# Side-chain replacements in a nanobody against a Silvimonas acetyltransferase

Our target is a putative acetyltransferase from Silvimonas, or possibly one domain of it. The site is mostly helical, with strands and loops also contributing, and it mixes hydrophobic side chains with polar and charged ones.

Here is the target: MKLVRTSADDLTALQACFFASVSVLAAADYTPEQRRAWVDLALNNAEDWRQKLATQFGWKAVENETVLGFILLVPQDNLVDWLYVAPAAANNGVATQLLRELERTARNLGMSQLETHASVTAQRFFARRGYEVVEQQVVEAGGSHLPRALMRKSLQ

And here is our starting binder, a nanobody: EVQLVESGGGLVQPGRSLTLSCAASGSTFRTTVFGWYRQAPGKQRELVAAIYYDFPYYADSVKGRFTISRDNAKNSIYLQMNSLRPEDTALYYCARITISVSRLVYWGQGTQVTVSS

Backbone model:
Amino acid sequence: MKLVRTSADDLTALQACFFASVSVLAAADYTPEQRRAWVDLALNNAEDWRQKLATQFGWKAVENETVLGFILLVPQDNLVDWLYVAPAAANNGVATQLLRELERTARNLGMSQLETHASVTAQRFFARRGYEVVEQQVVEAGGSHLPRALMRKSLQ
Amino acid sequence: EVQLVESGGGLVQPGRSLTLSCAASGSTFRTTVFGWYRQAPGKQRELVAAIYYDFPYYADSVKGRFTISRDNAKNSIYLQMNSLRPEDTALYYCARITISVSRLVYWGQGTQVTVSS
Repeated sequence: MKLVRTSADDLTALQACFFASVSVLAAADYTPEQRRAWVDLALNNAEDWRQKLATQFGWKAVENETVLGFILLVPQDNLVDWLYVAPAAANNGVATQLLRELERTARNLGMSQLETHASVTAQRFFARRGYEVVEQQVVEAGGSHLPRALMRKSLQ
Repeated sequence: EVQLVESGGGLVQPGRSLTLSCAASGSTFRTTVFGWYRQAPGKQRELVAAIYYDFPYYADSVKGRFTISRDNAKNSIYLQMNSLRPEDTALYYCARITISVSRLVYWGQGTQVTVSS
């Protein structure tokens, strides 16, 4: 498995990975209506995806030309913005390797902390990586309420 | 040899309906994300609808009017377009997106939909 920087050419593939990930991996923690609202919120903002891929630090995990997952660092916000793993690659250490690379880069940029808006599904993963819940959150989308948490880790 | 063949486009009056079809080849049909995209002149290509297994996505501009579906026996994806508006005028593309290979997005040649009075 190799970690490769993302580019604008990855938009379609990353959105598909995101869609499949939420559809399947979030099913234990979110209803079908909640997952539809989550997908709607993300995919109806195509300009946000394009801007982030053009201007921020993205990595994809690749094996045999297969995208296993991706992550995005937004340094100006101290933010781990995206972390998604393909259903077939779940529980194979992909998220861990992506987060390690992101954190290494954040330290090299002189950042003192990272935050993330973790879905219920992702909170245990981030907790095992040293992130602590700062605030419980609810995002409203399309008449649905999407619980998540703001989590934070010191890089000191 | 993965091929995507779109059909069903045409010229229609506002308020009418069309069904687009996309015939896909290949043994991985059921495990693949399929999307319908559209591109109007001078605009960027945009995602209109997508499906993975039975889970659909619709852009806000078409939600409630368009329905994506799949027929696993025929290896086909459909886009039922109801209550068509002039702003739906575009070249519509079917796309097959292998989750596991980012460079293997397969596009059809497109089918034109024109909504005009």

Keep in mind that every structure here is predicted, and every effect on binding is computed from those structures rather than measured. Residues are numbered sequentially along each chain, without an antibody scheme. Each design is made from the best so far, the incumbent, and compared with it.

## Phe55 to His

Given Phe55 to His in CDR2, the model expects essentially unaltered binding. The phenylalanine lies against the target's Phe19, Ser23, Arg35 and Arg36, while the smaller, more polar histidine keeps only Ser23.

Elsewhere in the binder, Tyr57 loses its hydrogen bond to target Leu43, Ile99 reaches target Ala16, and Ser100 bonds to the backbone of target Glu65. Perhaps the gains and losses cancel. We keep the starting design.

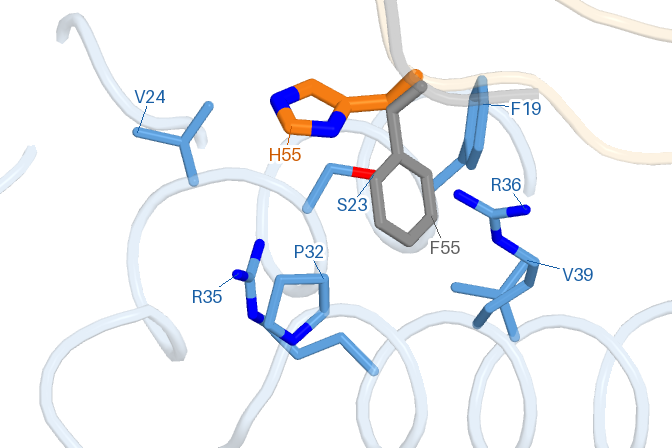
Phe55 to His, with the old side chain gray, the new one orange, and target residues including Phe19, Ser23 and Arg36 blue. The close-ups each come from a single predicted structure, whose polar contacts are dashed; only those that persist from model to model count as bonds in the text.

## Ala59 to Phe

With Ala59 to Phe introduced in CDR2, predicted affinity falls. The alanine only grazes target Asn44, and with phenylalanine the model cannot place the binder reliably. A large ring may not fit here, but we have no trustworthy contacts to check. Alanine stays.

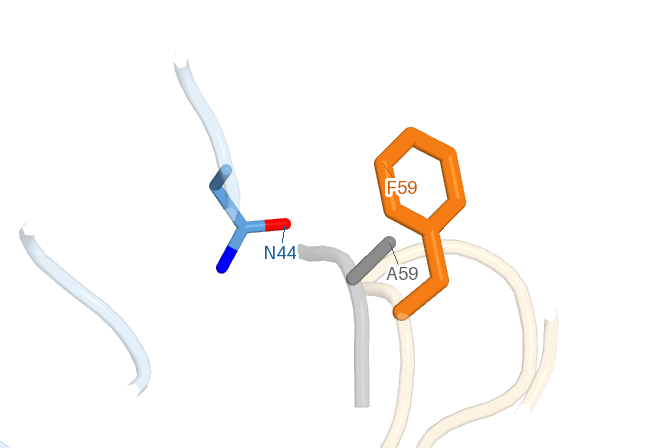
Ala59 to Phe, beside target Asn44.

## Ala50 to Asp

The effect of Ala50 to Asp, judged against the incumbent, is a large reduction in predicted binding. This CDR2 alanine rests on target Phe19, and the variant has no dependable pose. Burying a carboxylate against a hydrophobic ring would strip away its water with little in return, which is a plausible explanation. We keep alanine.

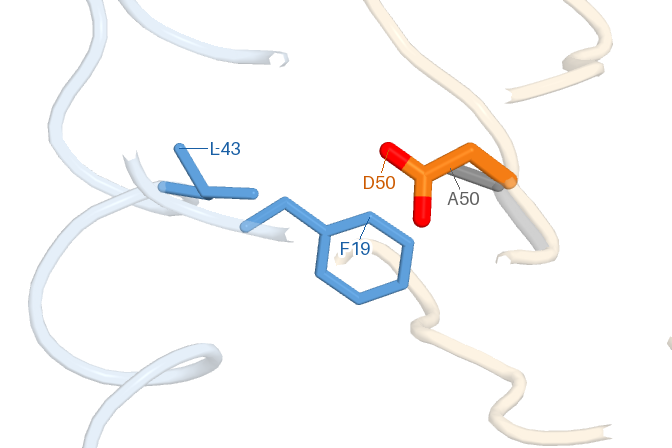
Ala50 to Asp, laid onto the earlier design's pose, with target Phe19 and Leu43.

## Ala50 to Arg and Ile97 to Leu

The thing to know about Ala50 to Arg with Ile97 to Leu is that the pair greatly weakens the modelled interaction. In the incumbent, Ala50 meets target Phe19, and Ile97 in CDR3 meets target Thr12 and Ala16. The variant's placement is uncertain.

We might suspect the arginine, another charged side chain where a methyl group used to sit, but this design cannot separate the replacements. We set it aside.

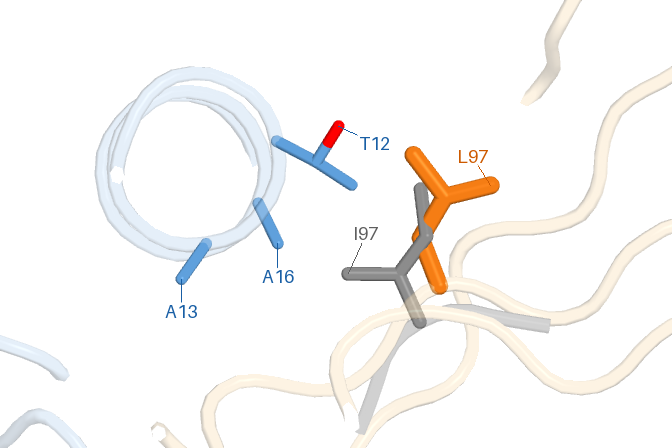
Ile97 to Leu, with target Thr12, Ala13 and Ala16.

## Tyr57 to Phe

From what the model says, Tyr57 to Phe likely enhances binding. Either ring at this CDR2 position nestles among the target's Phe19, Val39, Asp40, Leu43 and Asn44. What disappears with the hydroxyl is hydrogen bonding to Asn44 and the backbone of Leu43.

Why would that help? A hydroxyl must give up water to enter an interface, and its new bonds may not repay the cost in this partly hydrophobic spot. The Phe57 design becomes the incumbent.

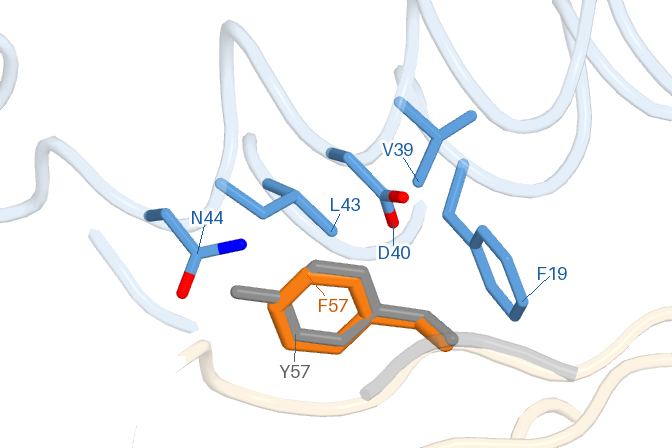
Tyr57 to Phe, among target Phe19, Val39, Asp40, Leu43 and Asn44.

## Val33 to Ile and Ile97 to Leu

Against the target, the variant with Val33 to Ile and Ile97 to Leu is predicted to perform better than the incumbent. In CDR1, the larger Ile33 keeps valine's contacts with target Ala16 and Phe19. In CDR3, Leu97 lets go of target Thr12 and only brushes Ala16. Meanwhile, binder Phe55 reaches target Val39, and binder Ser100 bonds to the backbone of target Glu65.

The hydrophobic surfaces may fit more snugly overall, though we cannot credit either replacement alone. Both go forward.

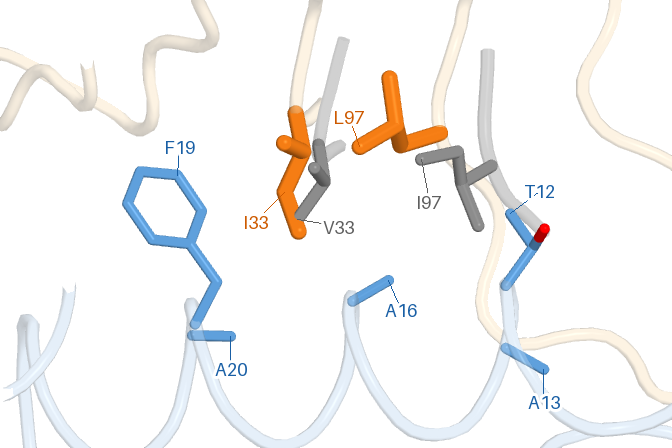
Val33 to Ile and Ile97 to Leu, with target residues including Thr12, Ala16 and Phe19.

## Pro56 to Tyr and Ala59 to Asn

Given Pro56 to Tyr and Ala59 to Asn, both in CDR2, the model expects about the same binding. The proline lightly touches target Phe19 and Arg36, whereas tyrosine settles against Arg36. Asparagine, like alanine, hardly reaches target Asn44. Binder Ser100 also gains packing against target Glu65, so added contact need not mean a better design. The incumbent stands.

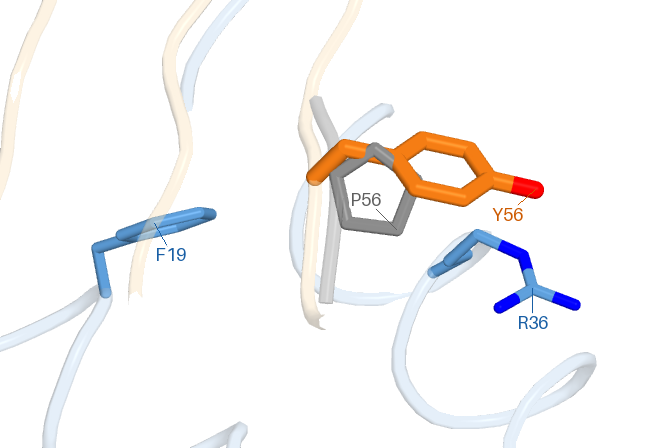
Pro56 to Tyr, with target Phe19 and Arg36.

## Ile51 to Val and Tyr58 to Arg

With Ile51 to Val and Tyr58 to Arg introduced, computed affinity drops. Both CDR2 positions are marginal to the interface before and after: 51 skims target Phe19, and 58 skims target Asp40 and Asn44. The contacts don't explain this loss, and we take neither replacement.

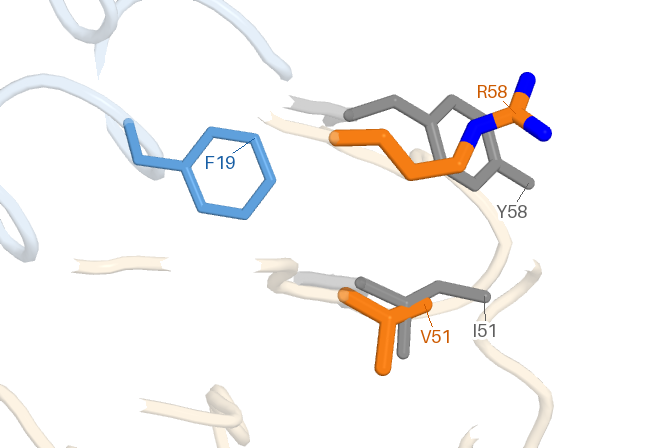
Tyr58 to Arg and Ile51 to Val, with target Phe19.

## Ala59 to Tyr and Ser102 to Lys

The effect of Ala59 to Tyr with Ser102 to Lys is a steep reduction in predicted binding. In the incumbent, Ala59 just reaches target Asn44, while Ser102 in CDR3 touches and hydrogen-bonds to target Glu65.

You might expect lysine to pair with that glutamate, but we get no reliable complex to inspect. An aromatic ring at 59 again accompanies a loss, which suggests crowding, although the lysine could contribute. Neither is kept.

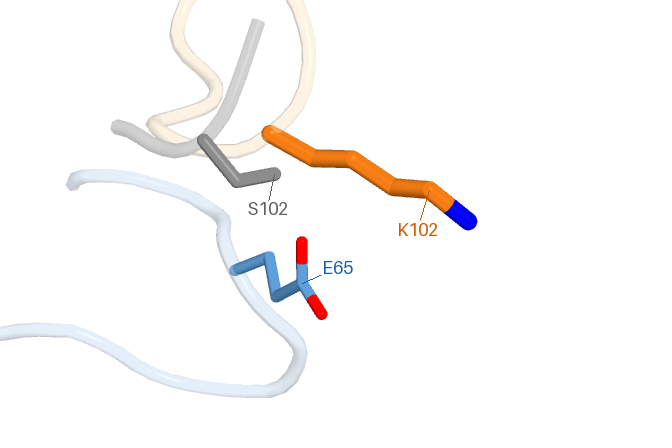
Ser102 to Lys, beside target Glu65.

## Phe55 to Thr and Val101 to Tyr

The thing to know about Phe55 to Thr with Val101 to Tyr is that it weakens the predicted interaction. The binder's Phe55 spans target Phe19, Ser23, Arg35, Arg36 and Val39, and the short threonine retains only Phe19. In CDR3, Tyr101 preserves valine's packing against target Lys60, Val62 and Glu65, along with the backbone bond to Glu65.

Binder Tyr53 gains target Val24, while binder Val105 loses target Thr12. Reduced coverage at 55 is a possible cause, but it isn't isolated. We stay with the incumbent.

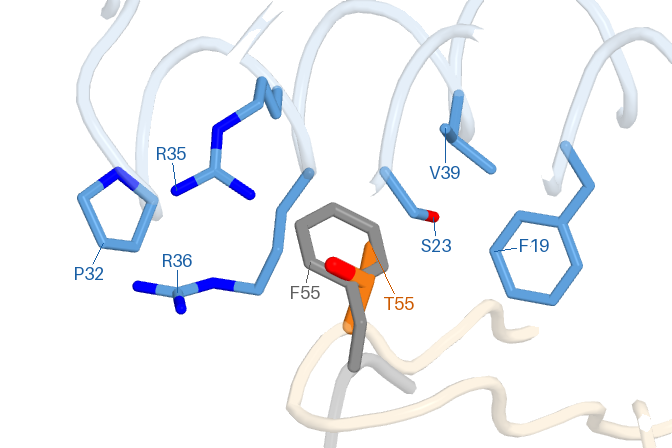
Phe55 to Thr, with target residues including Phe19, Ser23, Arg35, Arg36 and Val39.

## Phe57 to Met and Ser100 to Ile

From what the model says, Phe57 to Met with Ser100 to Ile likely diminishes binding severely. Methionine holds on to target Phe19, Val39 and Leu43 but loses Asp40 and Asn44. In CDR3, Ile100 trades serine's hydrogen bond to the target's Glu65 backbone for simple packing.

Target Asp40 gains a backbone bond from binder Tyr58 and packing from binder Lys63, evidently without making up the difference. A flexible chain may be a poor substitute for a flat ring, though either replacement could be responsible. Both are dropped.

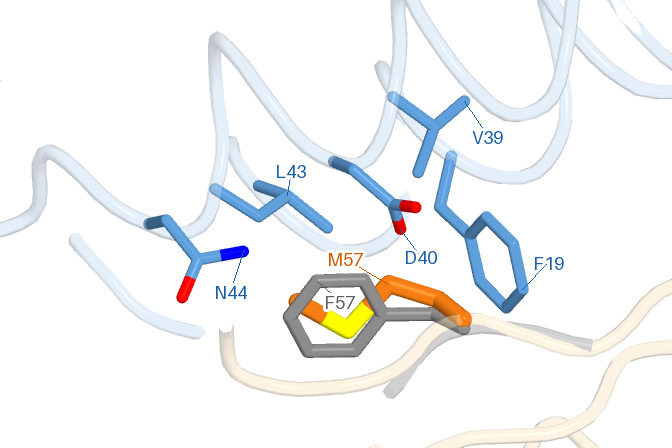
Phe57 to Met, among target Phe19, Val39, Asp40, Leu43 and Asn44.

## Phe57 to Ile

Against the target, the Phe57 to Ile variant is predicted to perform far worse than the incumbent. The ring bridges target Phe19 and the helical group of Val39, Asp40, Leu43 and Asn44, and with isoleucine no convincing arrangement emerges.

Here the replacement stands alone, so we can infer that being hydrophobic is not enough. The ring's shape and reach probably matter, and Phe57 remains.

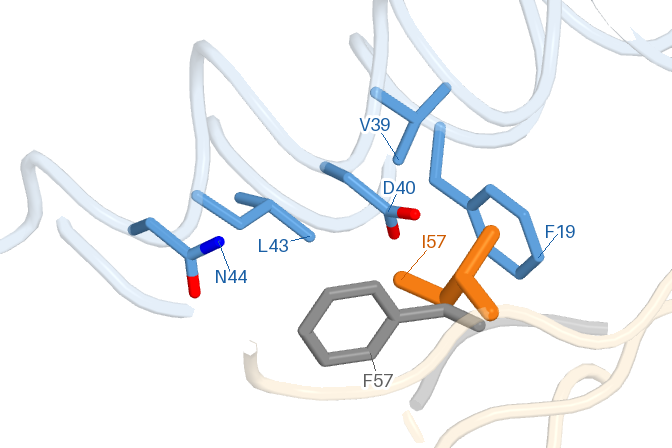
Phe57 to Ile, with target Phe19, Val39, Asp40, Leu43 and Asn44.

## Phe55 to Tyr and Val101 to His

Given Phe55 to Tyr and Val101 to His, the model expects greatly diminished binding. Of phenylalanine's broad footprint, Tyr55 keeps only target Ser23. His101 loses target Lys60 but retains Val62 and Glu65, backbone bond included.

It is tempting to blame position 55, but remember that histidine there shrinks the footprint similarly at little predicted cost. The difference could lie in position 101, the changed background, or the compensating contacts in that earlier design. The incumbent holds.

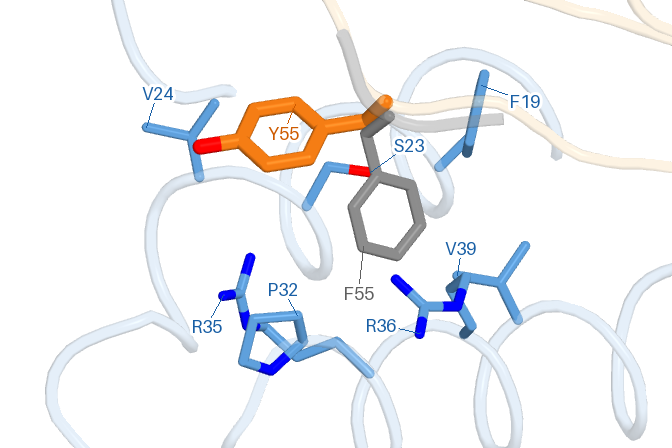
Phe55 to Tyr, with target residues including Phe19, Ser23, Arg35 and Arg36.

## Tyr52 to His and Leu104 to Pro

With Tyr52 to His and Leu104 to Pro introduced, predicted affinity rises sharply. In CDR2, His52 keeps target Phe19 and Ala20 and adds a hydrogen bond to Ser23. It gives up target Val24, which the binder's Tyr53 picks up. In CDR3, Leu104 has no consistent target contact, whereas proline sits against target Thr12 and Ala13.

Histidine offers both a ring and a polar partner, and proline may steady the loop, but their contributions are inseparable here. The gain comes even though binder Ser100 loses its bond to target Glu65 and binder Val101 loses target Val62. This is our new incumbent.

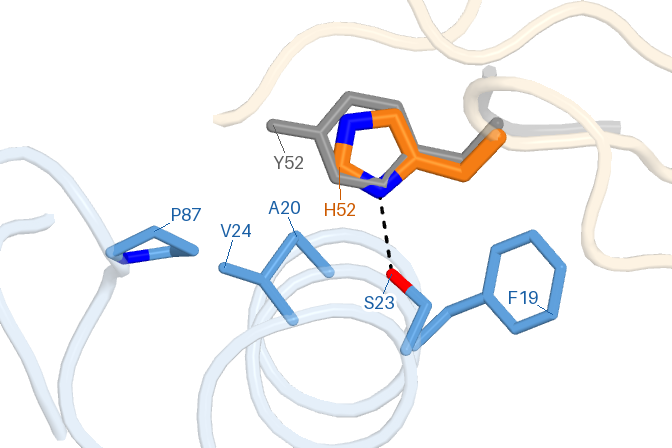
Tyr52 to His, with target residues including Phe19, Ala20, Ser23 and Val24.

## Phe57 to Tyr and Val105 to Thr

The effect of Phe57 to Tyr with Val105 to Thr, judged against that incumbent, is a large reduction in computed binding. Tyr57 keeps the ring's packing and restores the hydrogen bonds to target Asn44 and the Leu43 backbone. In CDR3, Val105 rests against target Thr12, which threonine scarcely reaches.

This agrees with the earlier preference for phenylalanine at 57, although looser packing at 105 may add to the loss. We keep neither.

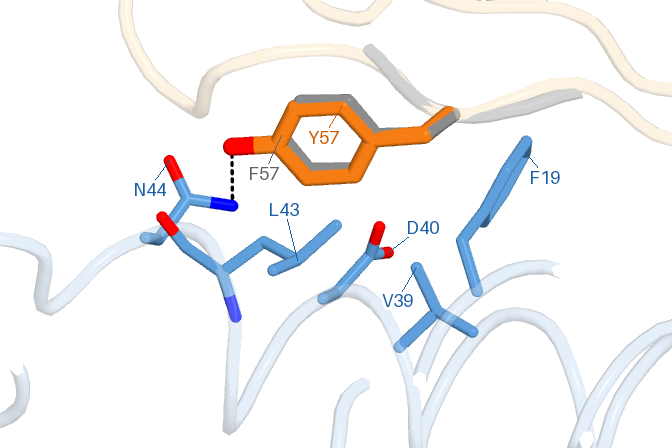
Phe57 to Tyr, among target Phe19, Val39, Asp40, Leu43 and Asn44.

## The replacements taken together

The best design overall carries Val33 to Ile, Tyr52 to His, Tyr57 to Phe, Ile97 to Leu and Leu104 to Pro. It is predicted to bind far better than the start, with a confidently modelled interface.

Here is its sequence: EVQLVESGGGLVQPGRSLTLSCAASGSTFRTTIFGWYRQAPGKQRELVAAIHYDFPFYADSVKGRFTISRDNAKNSIYLQMNSLRPEDTALYYCARLTISVSRPVYWGQGTQVTVSS

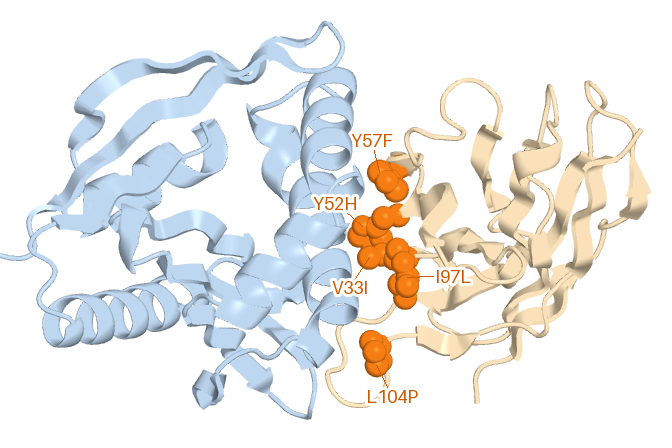
The whole final complex, with the target pale blue, the binder pale orange, and side chains that differ from the start as orange spheres.

So what does this target want? The predictions favor a close, largely hydrophobic fit around its Phe19, supplied by the binder's Ile33, a small Ala50, and rings at 52, 55 and 57. Phenylalanine is the clearest preference at 57. At 55 it gives the broadest coverage, though histidine is tolerated in the starting background.

Polar contacts surround that core. The binder's His52 bonds to target Ser23, while its framework residues Asp60 and Lys63 engage target Asn44 and Asp40, respectively. In CDR3, Ile99 and Val101 pair backbone to backbone with target Val67 and Glu65, and binder Ser102 also bonds to Glu65. The binder's compact, nonpolar Pro104 and Val105 cover target Thr12.

The predictions argue against charge at binder position 50, aromatic bulk at 59, and a hydroxyl or a missing ring at 57. They support Ile33 with Leu97, and His52 with Pro104, as pairs, and they warn us that an extra hydrogen bond does not by itself make a better design.